Client: This site on the flagellar protein FliT from Limisphaerales has a tryptophan in a loop, beside a helical face. What should a nanobody offer it?
The target is: MTAIVDVEDFLRQWRDTTLVERQAIEAGQWDTVAACQERKEDWMRNWPVGDFDFTTAPREIRNLMEEIVALERQNYDQLTVGLENTRQQLEAIGQSRQHLRQLRRAYGGERSPAWESWS
The starting nanobody is: EVQLQASGGGLVQAGGSLRLSCAASGSIMIFYTYAWYRQSPGKERELVAKSNGKNPYYADSVKGRFTISNDAAKNTVDLQMNSLKPEDTAVYYCNAYVISFSRGLLSFESVWGQGTQVTVSS

Folding the sequences together gives this model.
């Protein structure tokens, strides 16, 4: 990834990535969510901003930092809901598969001797 | 949450050297600005050195003798102290403005380490 020297442009890219991430969470596009997180982790490992002093950042930069933090908190909360919904769906599928196994046993599936013995 | 751990203090004779180290804990972190302070009994804490990676600052009393650095591989901020004098005797504290990313959350925070004692004898 090409190095980014302008702190405002970098933070806008982080925010834009977070906005893409939010839409992906809402749409259940988990591969996209993972890709957004990988991009952010890569930025942390290859931090592109060197000599900017965040402790005395101008108001515009502080506002952008605060916006990012707020958006990420929203995404974190939404992701928690999305993962719980997915877990519930997988449980329901597991229960449905359990019922199908019971029917197969009763009507001649894997281990339903009564069904097989009709003949 | 980021925590800083300072180490490397001890007893040394005047003219000797010590290397202080400040290690950070936690996931994916950047020491954006970092500093060492010191405090002698009965005195206020004073800035010894600070840096943002490019432009180090040193107090006049330590200039030319101390070097502040960041070791990204070890995730530490170091203070190399050469030509030590009895006047350098103090508790040394590290401080850093840390940028971290954990569980999808970017954070920006100023963190202090616990002090490490440096004693320089004549």
């Amino acid at each position: 990834m090409t190095a980014i020297v302008d702190v405002e442009d970098f933070l806008r890219q982080w925010r834009d990535t977070t906005l893409v991430e939010r839409q992906a969470i809402e749409a259940g596009q988990w591969d996209t969510v993972a890709a957004c997180q990988e991009r952010k982790e890569d930025w942390m490992r290859n931090w592109p901003v060197g000599d900017f002093d965040f402790t005395t950042a101008p108001r515009e930069i502080r506002n952008l930092m605060e916006e990012i933090v707020a958006l990420e908190r929203q995404n974190y909360d939404q992701l928690t809901v999305g993962l719980e919904n997915t877990r519930q769906q997988l449980e329901a599928i597991g229960q449905s598969r359990q019922h199908l196994r019971q029917l197969r046993r009763a009507y001649g599936g894997e281990r339903s001797p009564a069904w097989e013995s009709w003949s | 949450e980021v925590q800083l751990q300072a180490s490397g203090g001890g007893l040394v004779q005047a003219g000797g050297s010590l290397r202080l180290s400040c290690a950070a804990s936690g996931s994916i972190m950047i020491f954006y600005t970092y500093a060492w302070y010191r405090q002698s009994p009965g005195k206020e804490r004073e800035l010894v050195a600070k840096s943002n990676g490019k432009n180090p600052y040193y107090a006049d009393s330590v200039k030319g003798r101390f070097t502040i650095s960041n070791d990204a591989a070890k995730n530490t901020v170091d203070l190399q102290m050469n030509s030590l004098k009895p006047e350098d005797t103090a508790v040394y504290y590290c401080n850093a403005y840390v940028i971290s990313f954990s569980r999808g959350l970017l954070s920006f925070e100023s963190v202090w380490g616990q002090g490490t004692q440096v004693t320089v004898s004549s």

Consultant: Structures and outcomes here are computed, with each mutation's effect inferred from a modelled complex rather than measured. Numbering is sequential along each chain, not an antibody scheme.

That tryptophan is the target's W47, contacted by the binder's I30 in CDR1 and I99 in CDR3. Further along the target loop, F52, D53 and F54 meet the binder's Y32, while CDR3 also reaches across the helices.

Client: What does the first trial, N52K/F101Y, do?

Consultant: Predicted affinity is essentially unchanged, so the start remains the best design so far. In CDR2, K52 forms a salt bridge with the target's D53, where asparagine only grazed the loop. In CDR3, Y101 keeps phenylalanine's contacts with the target's W14, K40, E41 and M44, but not Q37. The binder's Y32 loses its hydrogen bond to the target's F52 backbone, so gains and losses may cancel.

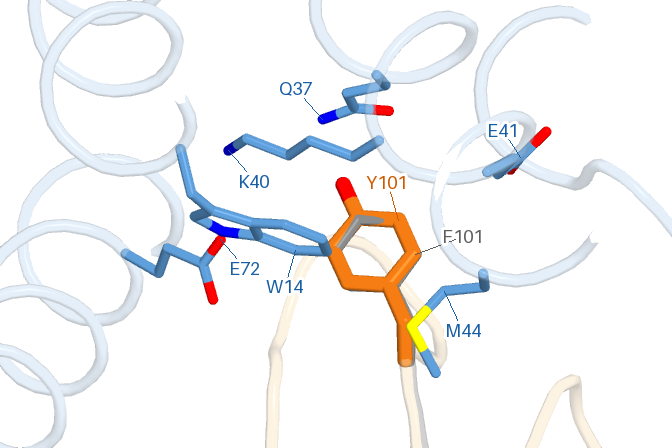
F101Y beside target W14, K40, E41 and M44, with the old side chain gray, the new one orange and target residues blue. These views use one predicted model apiece and draw its polar contacts as dashes; the text counts only contacts that most of the models share.

Client: And Y32D/R103P?

Consultant: Predicted affinity is far lower, and the model cannot place the binder reliably. The binder loses the ring that lay against the target's F52, D53 and F54, and an aspartate there could repel D53. R103 in CDR3 only brushed the target's Y76, but proline might distort that binder loop.

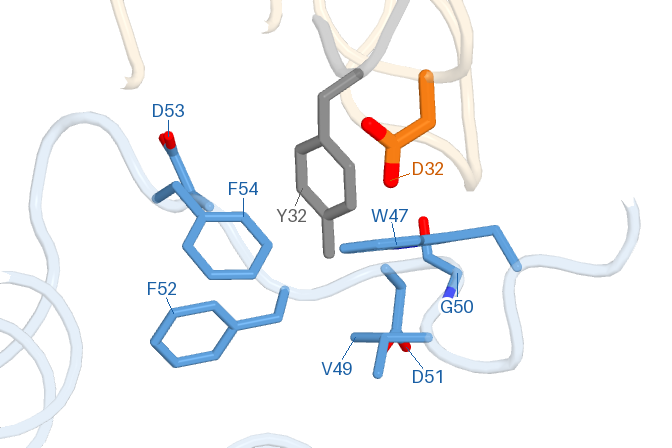
Y32D laid onto the earlier pose, near target F52, D53 and F54.

Client: How about I28T/F101Y?

Consultant: It performs about the same in silico and is not kept. In CDR1, threonine retains isoleucine's contact with the target's M44 but gives up E41, while Y101 sits as before. The binder's Y32 again loses its backbone hydrogen bond, but its T33 gains a hydrogen bond to the target's D53. Both substitutions seem tolerable.

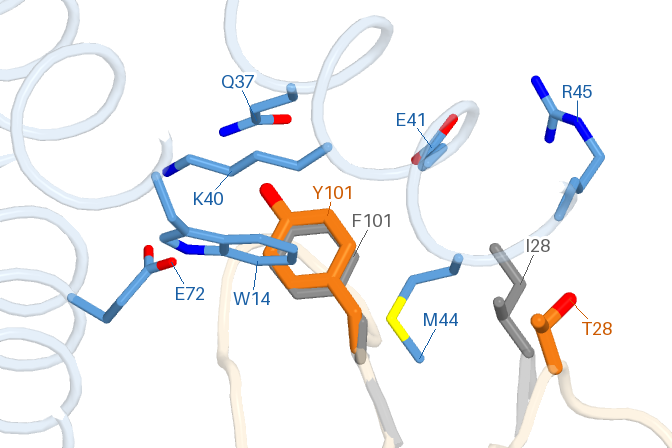
I28T and F101Y with target W14, K40, E41 and M44.

Client: What about Y97N/I99Y, both in CDR3?

Consultant: The pair is predicted to impair binding severely, leaving no dependable pose. Y97 rested against the target's F54 and T55, and I99 against W47 and F54. Shrinking one side chain and enlarging the other plausibly spoils the fit around those aromatic rings.

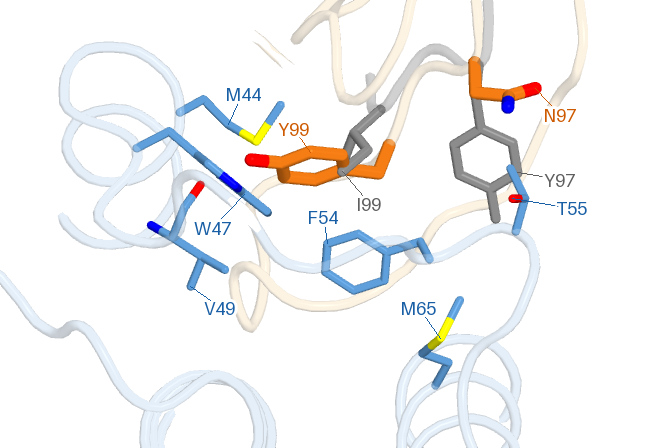
Y97N and I99Y laid onto the earlier pose, near target W47, F54 and T55.

Client: Where does I28D/L105Y land?

Consultant: By the model, it is far less likely to bind, and its placement is uncertain. I28 touched the target's E41 and M44, an awkward spot for a negative charge. L105 in CDR3 lay against the target's E72, where tyrosine may be too bulky. Either could be responsible.

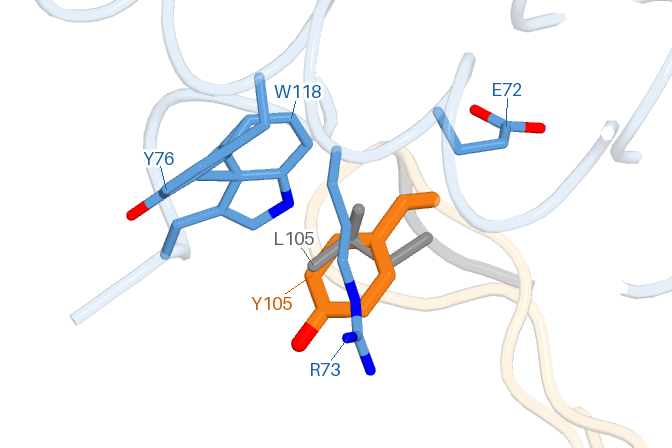
L105Y with target E72, R73 and Y76.

Client: What happens with F101R/G104K?

Consultant: It underperforms in silico. The binder adopts a different pose, in which R101 makes a salt bridge with the target's E41 but loses the ring's broad packing from W14 to M44. K104 finds no consistent partner, where glycine skimmed the target's Q37 and E72. An ion pair seems a poor substitute for that packing, though losing glycine could also matter.

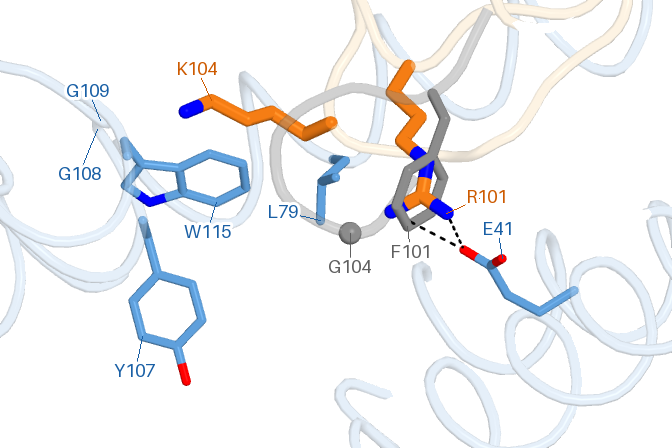
F101R and G104K, with the old binder laid onto the new pose and target E41, L79 and Y107 drawn.

Client: And R103L/L105F?

Consultant: Predicted affinity drops sharply. Position 103 stays marginal, and F105 adds the target's R73 to its E72 contact. Elsewhere, the binder's Y32 lets go of the target's F52 and its I28 leaves E41, while other contacts form. Similar losses were harmless earlier, so the contacts don't explain the size of this drop.

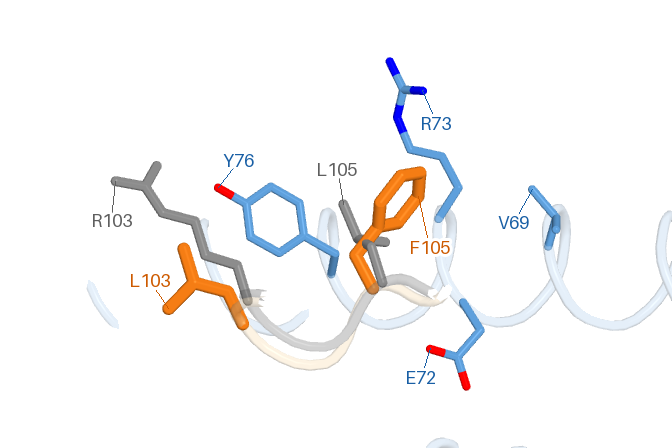
R103L and L105F with target E72, R73 and Y76.

Client: What comes of I28V/G104W?

Consultant: It underperforms badly in silico, with no convincing arrangement of the complex. Valine trims the side chain facing the target's E41 and M44. Since similarly sized threonine was tolerated, I suspect tryptophan more: it may crowd the place where glycine passed the target's Q37 and E72.

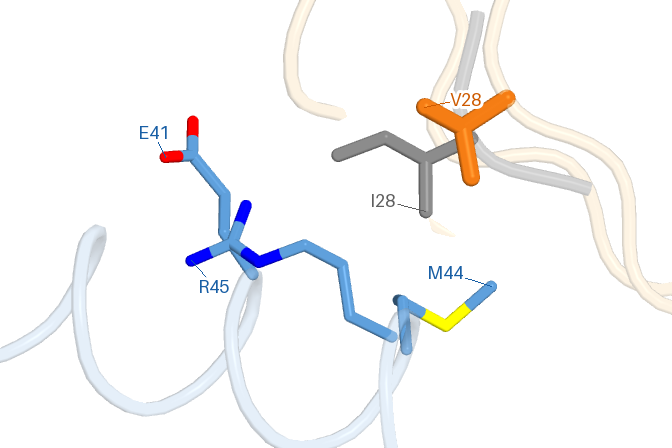
I28V laid onto the earlier pose, near target E41, M44 and R45.

Client: How does Y32N/Y97H fare?

Consultant: It is predicted to improve binding and becomes the best design so far. N32 gives up tyrosine's packing against the target's F52 and D53, but still touches F54 and now hydrogen-bonds to the backbone of both F52 and F54. H97 keeps the target's T55 and loses F54. A small neutral amide suits exposed backbone, making N32 the likelier contributor, although it isn't tested alone.

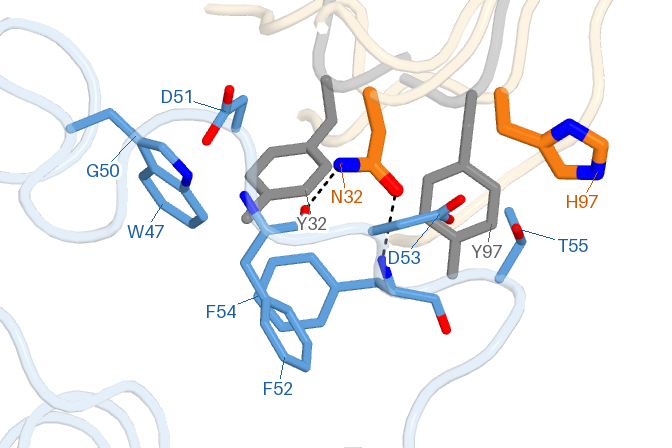
Y32N and Y97H with target F52, D53, F54 and T55.

Client: On that background, what does I30W/L105Q do?

Consultant: Predicted affinity is much lower. W30 keeps the target's W47 but loses M44. L105, which in the best design so far spans the target's E72, R73 and Y76, becomes a glutamine touching only Y76. Both positions lose packing, suggesting that compact aliphatic side chains fit better.

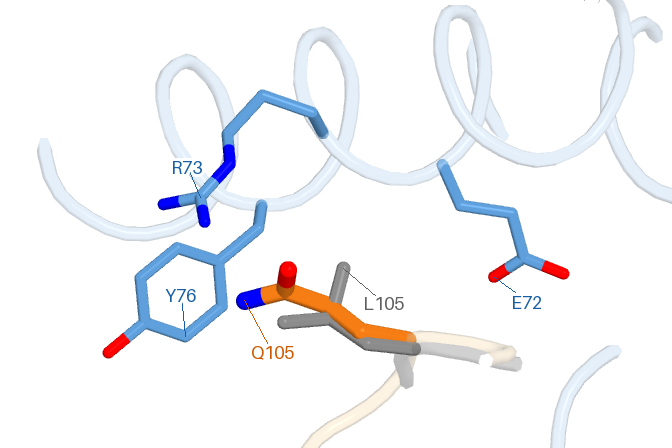
L105Q with target E72, R73 and Y76.

Client: And H97Y/S110N?

Consultant: This outperforms the best design so far in silico and takes its place. The restored tyrosine regains the target's F54 alongside T55. At position 110 in CDR3, neither serine nor asparagine contacts the target consistently. Recovered aromatic packing is the simplest explanation, but an indirect effect of N110 remains possible.

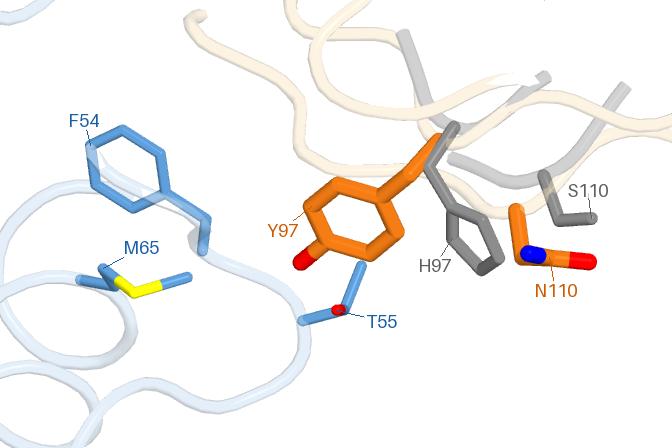
H97Y and S110N with target F54, T55 and M65.

Client: What about I30T/F108W?

Consultant: The model makes it less likely to bind, so it is dropped. T30 holds the target's W47 but not M44. In CDR3, W108 keeps the target's M65 and V69 but loses phenylalanine's contact with F54, and the binder's L105 slips off the target's Y76. Hydrophobic coverage appears to thin on both sides of the site.

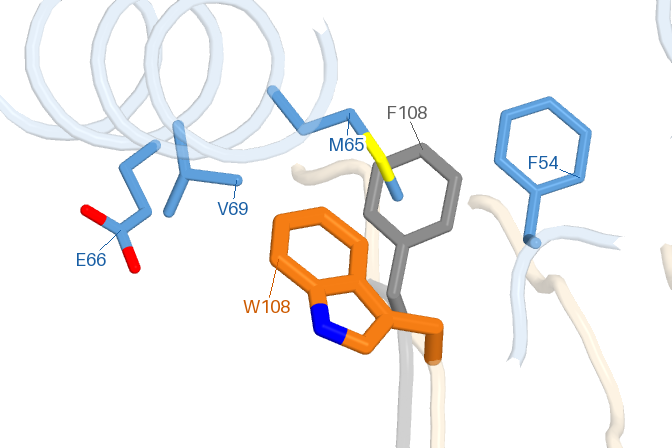
F108W with target F54, M65 and V69.

Client: How does N32D/L105R turn out?

Consultant: It is predicted to impair binding heavily, and no trustworthy pose emerges. Aspartate lacks asparagine's donor group for bonding to the target's backbone around F52 and F54. Arginine replaces the leucine lying across the target's E72, R73 and Y76, and might be repelled by R73.

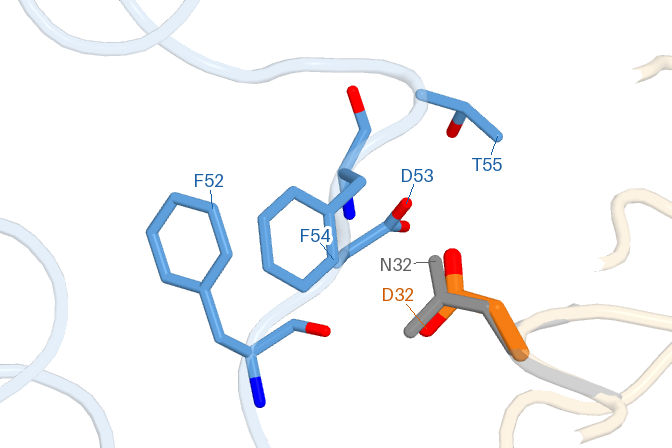
N32D laid onto the earlier pose, near target F52, D53 and F54.

Client: And I30F/N32D?

Consultant: Predicted affinity is far lower. The pose shifts, and F30 touches the target's W47 without M44. D32 keeps its hydrogen bond to the target's F54 backbone, loses the one to F52, and sits near the like charge of D53. That repulsion fits every variant carrying D32, although each has a second mutation.

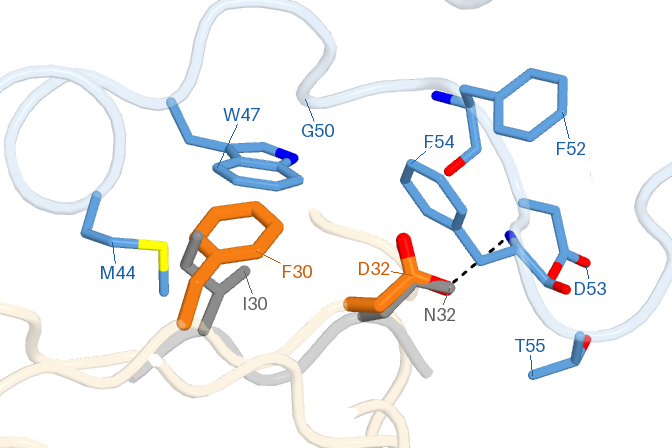
I30F and N32D with target M44, W47, F52, D53 and F54.

Client: What does I28V/L106D do?

Consultant: It is much less likely to bind, by the model, which settles on no reliable pose. L106 in CDR3 leaned against the target's W14 while its backbone hydrogen-bonded to E72. Aspartate would remove that hydrophobic contact and bring a negative charge near the glutamate. This seems more disruptive than shortening the binder's I28, though the two aren't separated.

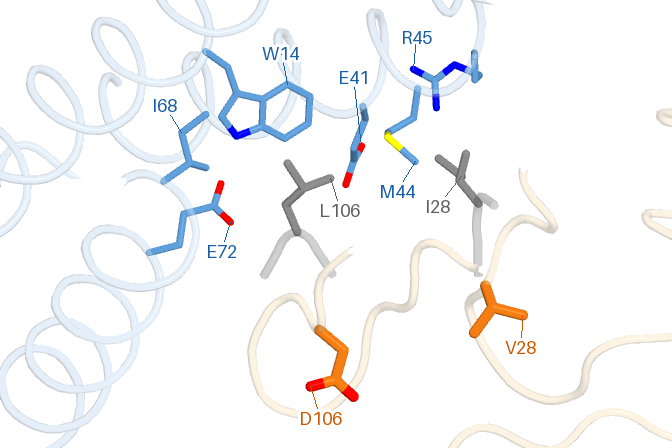
I28V and L106D laid onto the earlier pose, near target W14, E41, M44 and E72.

Client: Which design is best overall?

Consultant: The one carrying Y32N/S110N, with the original Y97 restored. Its predicted affinity is far higher than the start's, and its interface is modelled with confidence. It also shows a salt bridge between the binder's K54 and the target's D51.
Its sequence is: EVQLQASGGGLVQAGGSLRLSCAASGSIMIFNTYAWYRQSPGKERELVAKSNGKNPYYADSVKGRFTISNDAAKNTVDLQMNSLKPEDTAVYYCNAYVISFSRGLLSFENVWGQGTQVTVSS

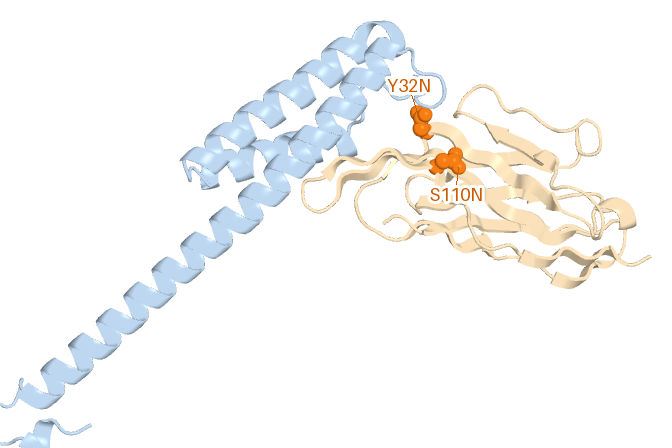
The final complex, with the target pale blue, the binder pale orange and side chains that differ from the start as orange spheres.

Client: So what does this target want from a binder?

Consultant: The predictions favor a neutral hydrogen-bonding side chain at binder position 32, with asparagine engaging the target's F52 and F54 backbone. Around it they favor hydrophobic packing: the binder's Y97, I99 and F108 against the target's F54, and its I30 spanning the target's M44 and W47.

Along the helices, they favor phenylalanine or tyrosine at binder position 101, and leucines at 105 and 106 against the target's Y76, E72 and W14. Binder position 28 accepts isoleucine or threonine.

They disfavor acidic side chains near the target's D53, E41 or E72, trading the ring at binder position 101 for a charge, and replacing the binder's G104 with something large or its I30 and L105 with aromatic or polar residues. Because the mutations come in pairs, each of these preferences is an inference.